Mutating a minibinder against a bacterial DUF2203 family protein

The target is a bacterial DUF2203 family protein: MAEYKTKRIFTYEEALEALPQVQKITTEAIQEISVLAAQIFALRDEDQKKRYEKQQAVIVNNWVQTLEQMGCEVKGLWLVDFDNGEGYYCWQYPESNLEYFHGYTEGFAGRSKLF

The starting minibinder is: EEEEIEEKMKERAEEIVEEIKEIYGDDRVSDYTEYYDPPSKPLFLTVWIDDDGDDDRSWYWPIITYADDSPYIGAYDNDSIDEDALEEVIEKLR

Computed backbone of the complex, before any changes:
Amino acid sequence: MAEYKTKRIFTYEEALEALPQVQKITTEAIQEISVLAAQIFALRDEDQKKRYEKQQAVIVNNWVQTLEQMGCEVKGLWLVDFDNGEGYYCWQYPESNLEYFHGYTEGFAGRSKLF
Amino acid sequence: EEEEIEEKMKERAEEIVEEIKEIYGDDRVSDYTEYYDPPSKPLFLTVWIDDDGDDDRSWYWPIITYADDSPYIGAYDNDSIDEDALEEVIEKLR
Repeated sequence: MAEYKTKRIFTYEEALEALPQVQKITTEAIQEISVLAAQIFALRDEDQKKRYEKQQAVIVNNWVQTLEQMGCEVKGLWLVDFDNGEGYYCWQYPESNLEYFHGYTEGFAGRSKLF
Repeated sequence: EEEEIEEKMKERAEEIVEEIKEIYGDDRVSDYTEYYDPPSKPLFLTVWIDDDGDDDRSWYWPIITYADDSPYIGAYDNDSIDEDALEEVIEKLR
């Protein structure tokens, strides 16, 4: 149970402190995926395209695992939730701040601004 | 020009979501989000698909595509991705 739970309850200030690292990890993953996307676009060999697509999948899975080890929850590309005990402070790349919240039973689309 | 590209990306996302709706039904596609990354030009699309009746699992479906020349649709395995449904979407978009 390595940590069936690295689930973490964040105060708003704790989520703000984590946000720069979340942003950095996400930007790096996007850059790596985008480099591969450009290579896939230039290829004619379908088998090589599939191998690069699998590399993109590894990048996404590593991104998910890294965020979960920080205690975050991933809700999609590139959507990150910080559990605060009552719902989630939520962030979507490339937002520069943490300005949104949604409840546990509301989806990301139901989020509303904190301020 | 950049506004024109962004608008085409939104239209592309809607086309992909419509194909996913043909597979799962309008009522099961509860939401989607998209982000167009201008420097590299991939479209990042997440689609939420509600569970089938008596299943309480939720799905999301990260999809990456290009804006200009041809759709590339991929999914990423984190236990949330149904590869058979993804293949069906790819076939319909070809």

Every structure and every effect on binding below is computed rather than measured, and rests on a prediction of the interface.

Problem. Is mutating the binder's aspartate 31 to glutamate, aspartate 37 to asparagine and isoleucine 64 to glutamate a help, a hindrance or neither?

Solution. A predicted hindrance, so the starting design remains the current lead. Binder Ile64 rests against target Ile33, and a charge probably suits that hydrophobic neighbour poorly. This candidate cannot be placed reliably, so its contacts are unknown.

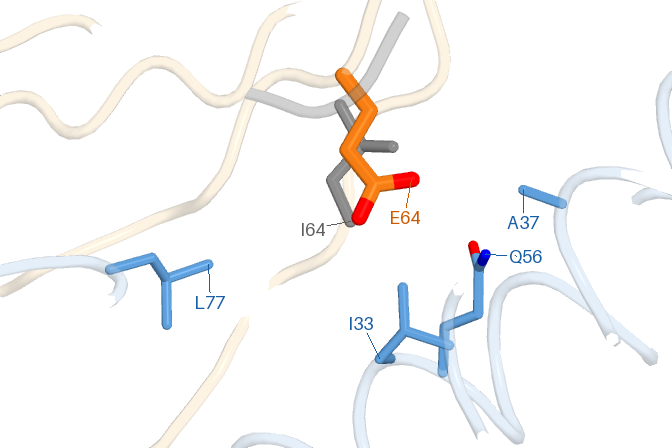
Isoleucine 64 to glutamate near target Ile33 and Leu77, with the old side chain gray, the new one orange and target residues blue. These views use one predicted model apiece and draw its polar contacts as dashes; some don't hold up in repeat predictions, and the text doesn't count them.

Problem. Does the binder stick better with threonine 33 to valine, phenylalanine 44 to leucine and tyrosine 76 to arginine?

Solution. No, predicted binding worsens, and no dependable pose emerges. In the current lead, Phe44 meets target Ile30, Ile33 and Trp78, while binder Tyr76 covers target Ala57 and Val60. Disturbing either nonpolar patch could be responsible.

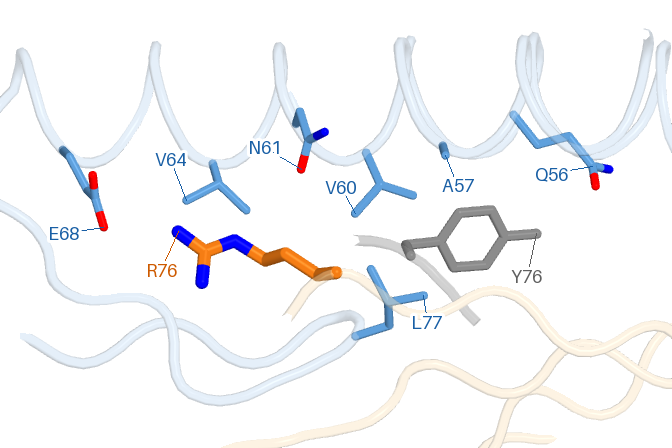
Tyrosine 76 to arginine, beside target Ala57 and Val60.

Problem. Do tyrosine 35 to leucine and tyrosine 76 to leucine improve the binder, or are they a liability?

Solution. Neither; the prediction is neutral. Binder Leu35 keeps target Tyr93 but loses Pro94, and binder Leu76 only grazes the target. A new salt bridge from binder Arg94 to target Glu46 may compensate. Neither mutation is kept.

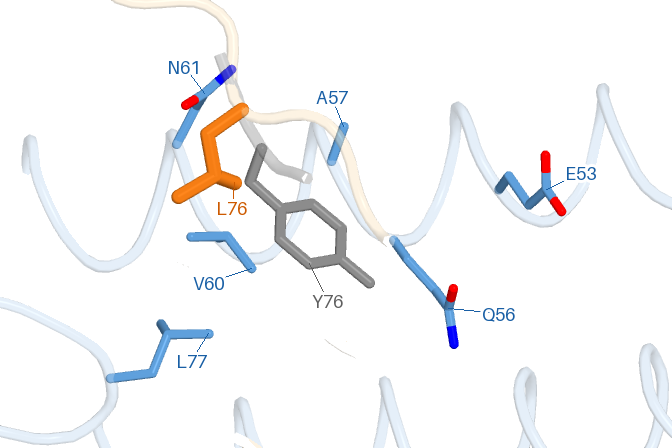
Tyrosine 76 to leucine, beside target Ala57, Val60 and Asn61.

Problem. Is it correct that a binder with serine 40 to threonine, phenylalanine 44 to asparagine and tyrosine 76 to arginine outperforms the current lead?

Solution. No, it is predicted to underperform, and its placement is uncertain. Binder Ser40 originally hydrogen-bonds to target Ser34. Losing that could matter, as could putting polar groups where the two rings meet nonpolar surface.

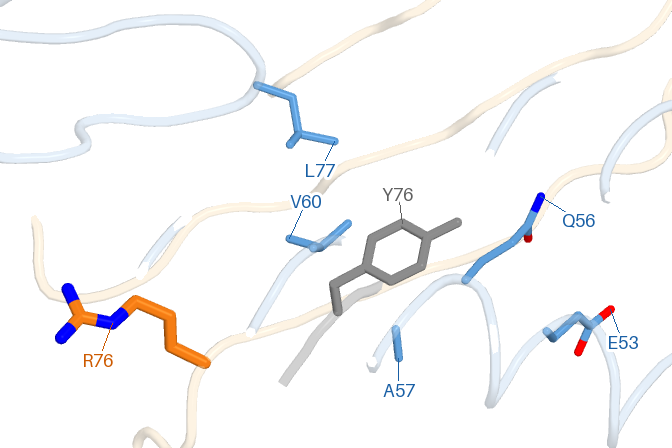
Tyrosine 76 to arginine, laid onto the earlier pose near target Ala57 and Val60.

Problem. What is the verdict on the binder mutations proline 62 to alanine, threonine 65 to alanine and glycine 74 to asparagine?

Solution. A predicted help, and all three are carried forward. Where glycine makes no steady contact, binder Asn74 hydrogen-bonds to target Gln56 and the backbone of Glu53. Binder Ala62 still touches target Leu77, and binder Ala65 stays unengaged. The new bonds plausibly contribute, though no mutation is isolated.

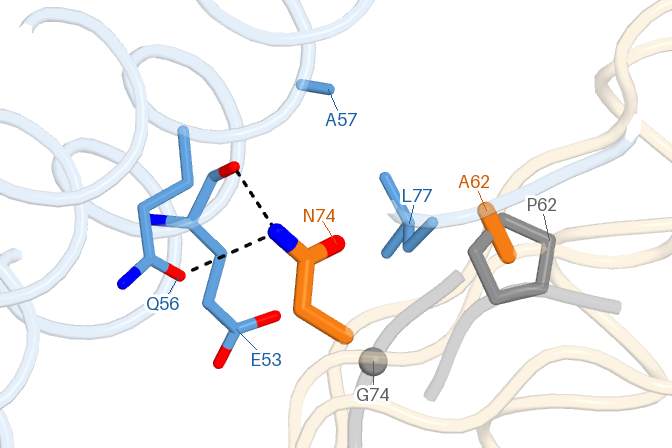
Glycine 74 to asparagine and proline 62 to alanine, with target Glu53, Gln56 and Leu77.

Problem. Does asparagine 74 to tryptophan make the binder hold more tightly?

Solution. No, modelled binding stays roughly level, so Asn74 remains. Tryptophan gives up the hydrogen bonds to lie against target Ala57 and Val60, apparently an even trade of polar for hydrophobic contact.

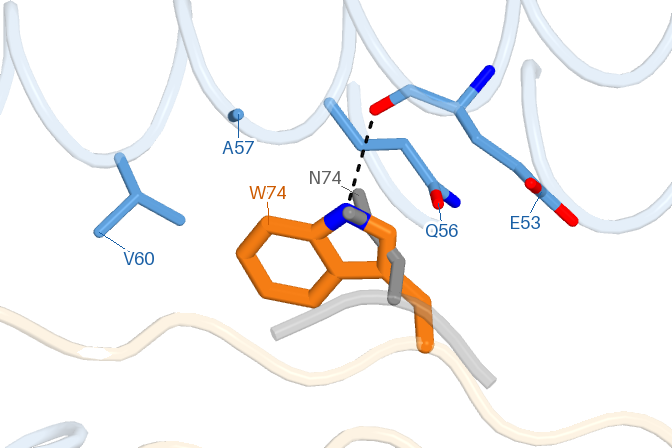
Asparagine 74 to tryptophan, with target Glu53, Gln56, Ala57 and Val60.

Problem. Are aspartate 31 to asparagine, phenylalanine 44 to glycine and proline 71 to valine an improvement to the binder or a liability?

Solution. A predicted liability, with no trustworthy pose. Glycine has no side chain to replace the ring against target Ile30, Ile33, Leu77 and Trp78, which makes it the likeliest cause.

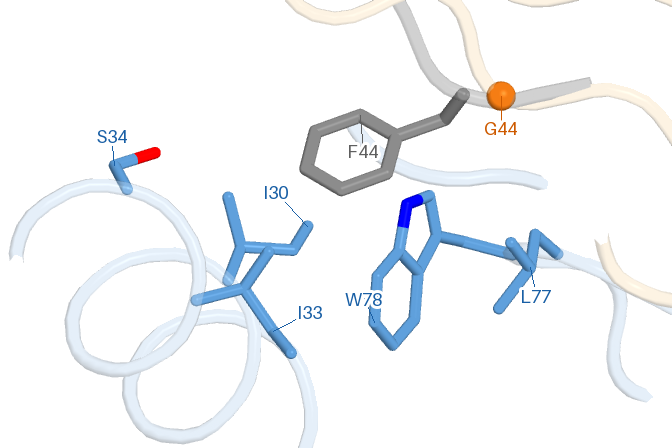
Phenylalanine 44 to glycine, with target Ile30, Ile33, Leu77 and Trp78.

Problem. Does a binder with tyrosine 72 to asparagine outperform the current lead?

Solution. No, predicted performance is on par, and the mutation is dropped. Binder Asn72 keeps target Ile40 but loses Glu53, suggesting that the ring adds little.

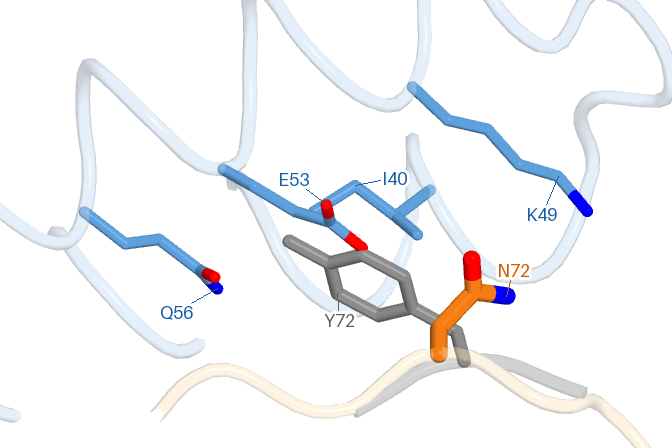
Tyrosine 72 to asparagine, near target Ile40 and Glu53.

Problem. Is threonine 33 to asparagine in the binder a help, a hindrance or neither?

Solution. A predicted help, and it joins the current lead. This strand residue moves from target Phe108 to Leu79, while binder Tyr72 leaves target Glu53. The lone mutation earns the credit, but these contacts do not explain the gain.

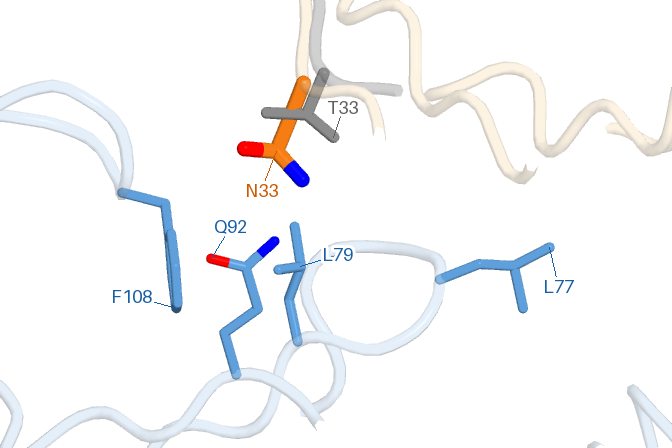
Threonine 33 to asparagine, near target Leu79 and Phe108.

Problem. Does the binder stick better with phenylalanine 44 to isoleucine and isoleucine 64 to methionine?

Solution. No, predicted binding is far worse, and the candidate cannot be positioned with confidence. Both original residues touch target Ile33. Since both replacements are also hydrophobic, shape seems to matter as well as nonpolar character.

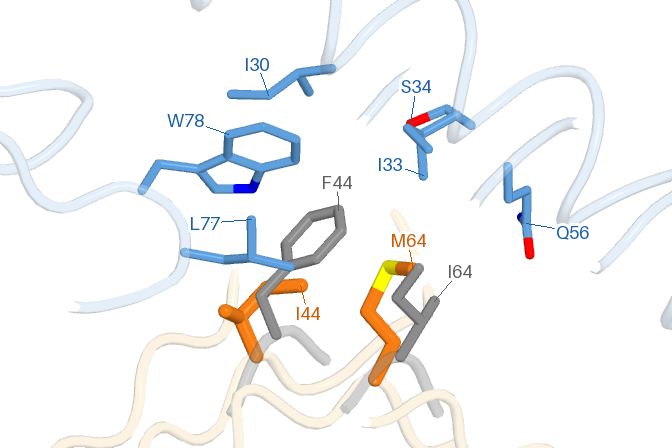
Phenylalanine 44 to isoleucine and isoleucine 64 to methionine, with target Ile30, Ile33 and Trp78.

Problem. Do aspartate 31 to isoleucine and arginine 94 to asparagine improve the binder, or are they a liability?

Solution. They are a large predicted liability. Binder position 31 loses target Ala109, and binder position 94 loses a glancing contact with target Glu53. Binder Trp48 also gives up target Leu79 and its hydrogen bond to the Lys75 backbone, so the damage may be partly indirect.

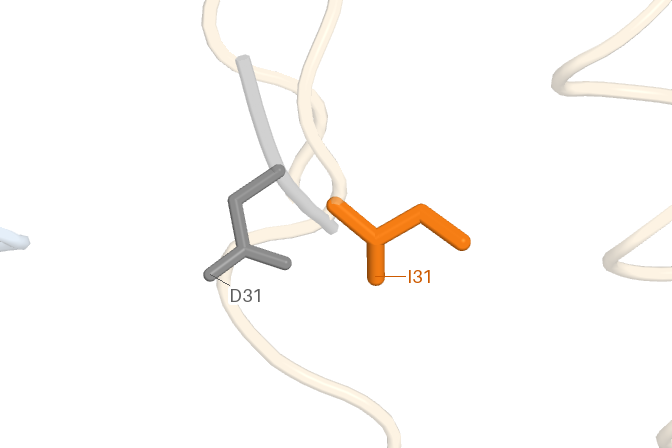
Aspartate 31 to isoleucine, with the old binder laid onto the new pose and no target residue close enough to draw.

Problem. Is it correct that a binder with aspartate 31 to glutamate and proline 42 to leucine beats the current lead?

Solution. Yes, it is predicted to do better, and both mutations are kept. Binder Leu42 reaches target Ala37 as well as Ser34, while binder Glu31 merely brushes target residues 107 to 109. Leucine offers more nonpolar surface and generally suits a strand better than proline, which may explain the gain.

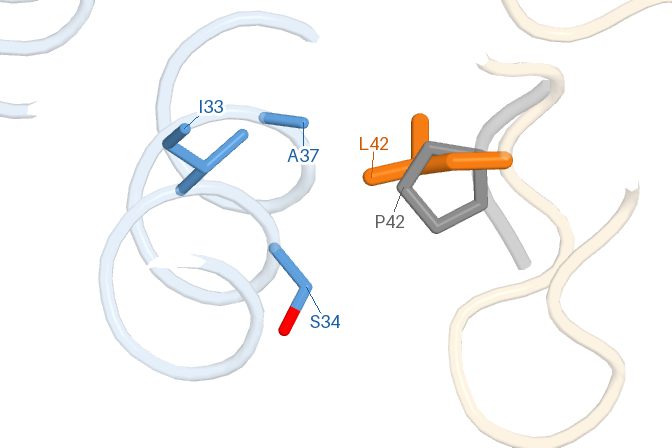
Proline 42 to leucine, with target Ile33, Ser34 and Ala37.

Problem. What is the verdict on the binder mutations phenylalanine 44 to glutamate, tyrosine 66 to phenylalanine and arginine 94 to lysine?

Solution. A large predicted hindrance. In a shifted pose, binder Glu44 hydrogen-bonds to target Trp78 but loses Ile30 and Leu77, probably a poor exchange in a hydrophobic patch. Binder Phe66 misses target Phe41, and binder Lys94 lacks arginine's salt bridge to target Glu53.

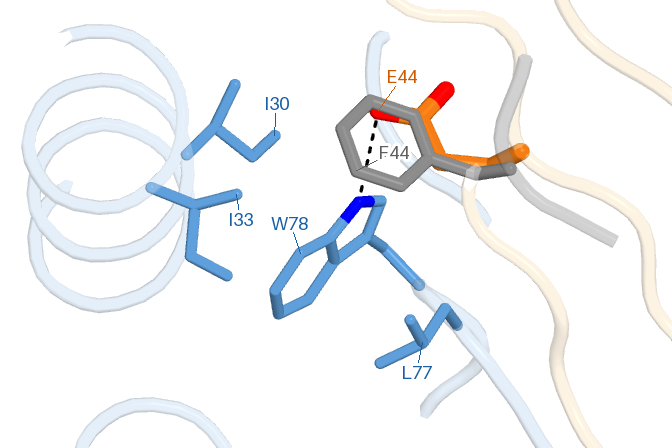
Phenylalanine 44 to glutamate, with target Ile30, Leu77 and Trp78.

Problem. Does the binder grip better with tyrosine 35 to phenylalanine, serine 58 to threonine and arginine 94 to tyrosine?

Solution. No, computed binding worsens. Binder Phe35 retains target Tyr93 and Pro94, and binder position 58 has no steady contact either way. The lost salt bridge to target Glu53 is the most visible suspect.

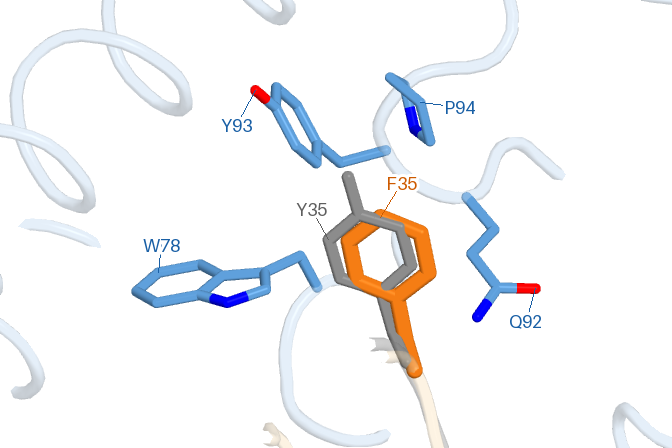
Tyrosine 35 to phenylalanine, beside target Tyr93 and Pro94.

Problem. Are glutamate 31 to leucine, phenylalanine 44 to tryptophan and tryptophan 48 to tyrosine an improvement to the binder or a liability?

Solution. A predicted liability. The pose moves, binder Leu31 disengages, and binder Trp44 trades target Ile30 for Ile33. Binder Tyr48 keeps the bond to the target's Lys75 backbone but loses Leu79 and Phe108. The original ring sizes may simply fit better.

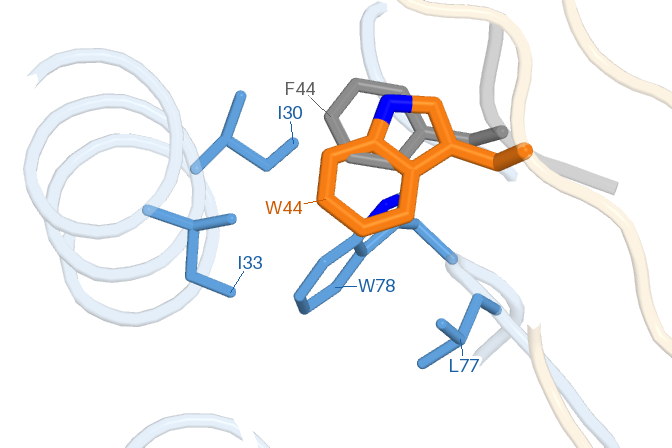
Phenylalanine 44 to tryptophan, with target Ile30, Ile33, Leu77 and Trp78.

Problem. Does a binder with asparagine 33 to glutamate, tyrosine 35 to threonine and tyrosine 60 to valine outperform the current lead?

Solution. No, it is predicted to be on par and is set aside. As the binder shifts, its Glu33 and Thr35 both hydrogen-bond to target Gln92. That may offset the packing the two tyrosines provide against target Tyr93, Pro94, Lys75 and Gly76.

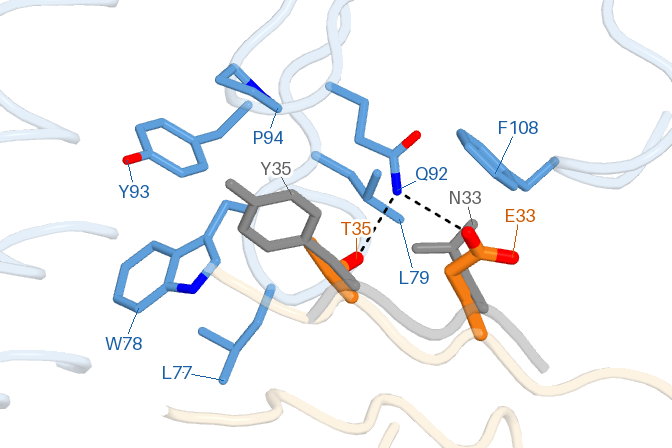
Tyrosine 35 to threonine and asparagine 33 to glutamate, with target Gln92, Tyr93 and Phe108.

Problem. Are glutamate 31 to arginine and tyrosine 72 to glutamate in the binder a help, a hindrance or neither?

Solution. Neither, by prediction, so the current lead stands. Binder Arg31 only skims the target, and binder Glu72 loses target Ala37, Ile40 and Gln56. An altered pose brings binder Trp59 against target Val64 and Val74, perhaps compensating.

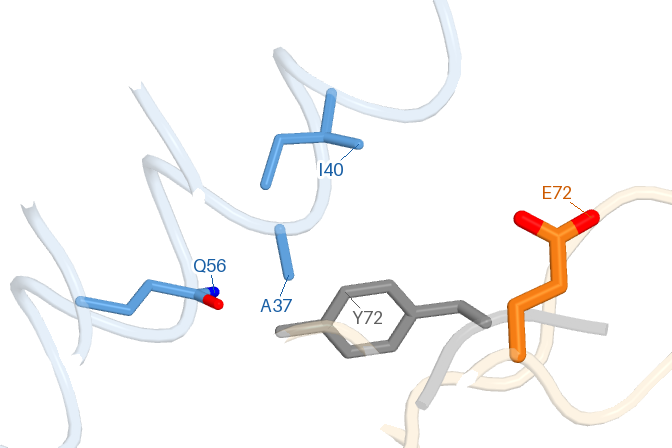
Tyrosine 72 to glutamate, with target Ala37, Ile40 and Gln56.

Problem. Does the binder stick better with glutamate 19 to alanine, tyrosine 66 to glutamate and serine 70 to lysine?

Solution. Yes, predicted binding improves, and this candidate becomes the current lead. Binder positions 66 and 70 largely release target Phe41, and binder Lys70 forms a backbone hydrogen bond with target Lys49. Binder Ala19 makes no steady contact. The gain may come from a shift in pose, which also lets binder Asp37 hydrogen-bond to target Tyr93.

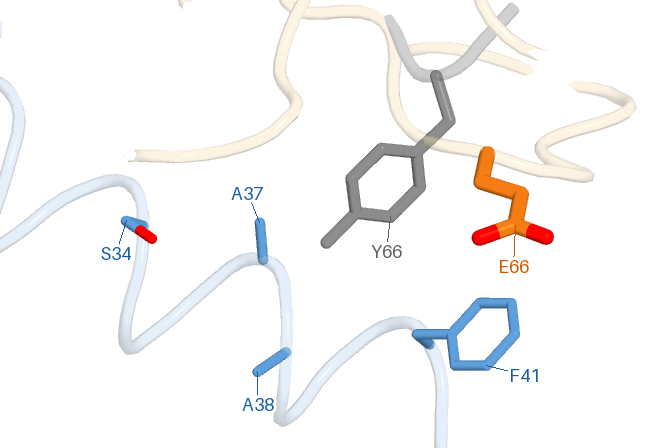
Tyrosine 66 to glutamate, near target Ala37 and Phe41.

Problem. Do tyrosine 35 to threonine and isoleucine 73 to valine improve the binder, or are they a liability?

Solution. Neither; they are predicted to be neutral and are not kept. Binder Thr35 exchanges packing against target Tyr93 and Pro94 for a hydrogen bond to Gln92, seemingly of similar worth. Binder position 73 stays out of contact.

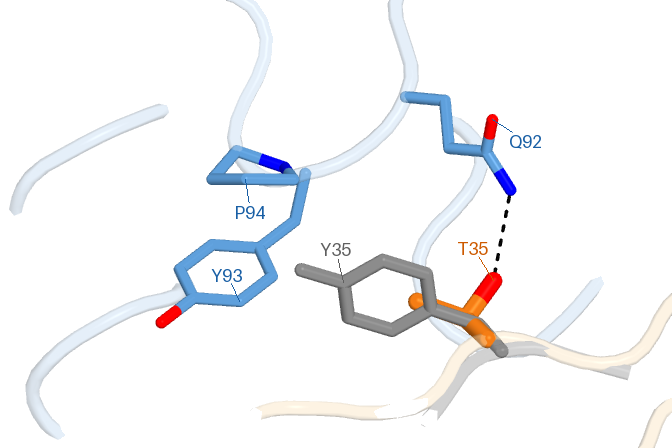
Tyrosine 35 to threonine, with target Gln92, Tyr93 and Pro94.

The best design overall carries Ala19, Glu31, Asn33, Leu42, Ala62, Ala65, Glu66, Lys70 and Asn74. It has a confidently modelled interface and is predicted to bind far better than the start: EEEEIEEKMKERAEEIVEAIKEIYGDDRVSEYNEYYDPPSKLLFLTVWIDDDGDDDRSWYWAIIAEADDKPYINAYDNDSIDEDALEEVIEKLR

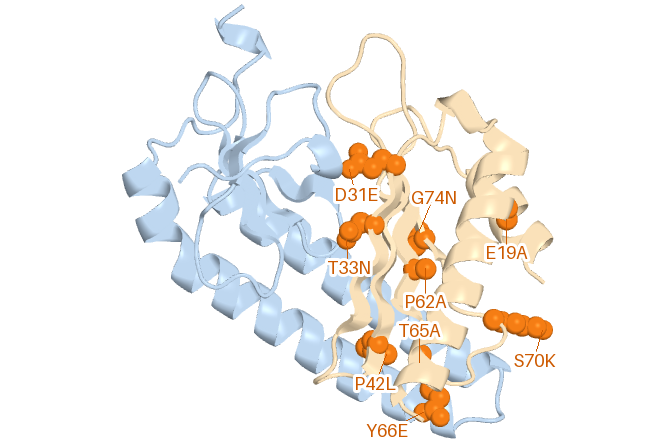
The final complex, with the target pale blue, the binder pale orange and side chains that differ from the start as orange spheres.

The predictions favor binder strands that lay well-fitted hydrophobic side chains across the target. Binder Phe44 meets target Ile30, Leu77 and Trp78, binder Leu42 meets the target helix at Ile33, Ser34 and Ala37, and binder Trp48 meets target Lys75, Leu79 and Phe108. Binder Trp59, Trp61 and Ile63, never mutated, extend this surface, while binder Thr46 and Trp48 hydrogen-bond to the target backbone.

Around that core, the predictions favor polar binder residues: Asn33, the only gain shown in isolation, Glu31 bonding to the backbone of target Phe108 and Ala109, Asp37 to target Tyr93, and Asp68 and Lys70 to target Lys49. Binder positions 35 and 72 tolerate varied chemistry. The predictions argue most against replacing binder Phe44, since every candidate that does so fares worse. They also discourage replacing binder Ile64 or Arg94, or making position 31 hydrophobic, although each of these changes is seen only alongside other mutations.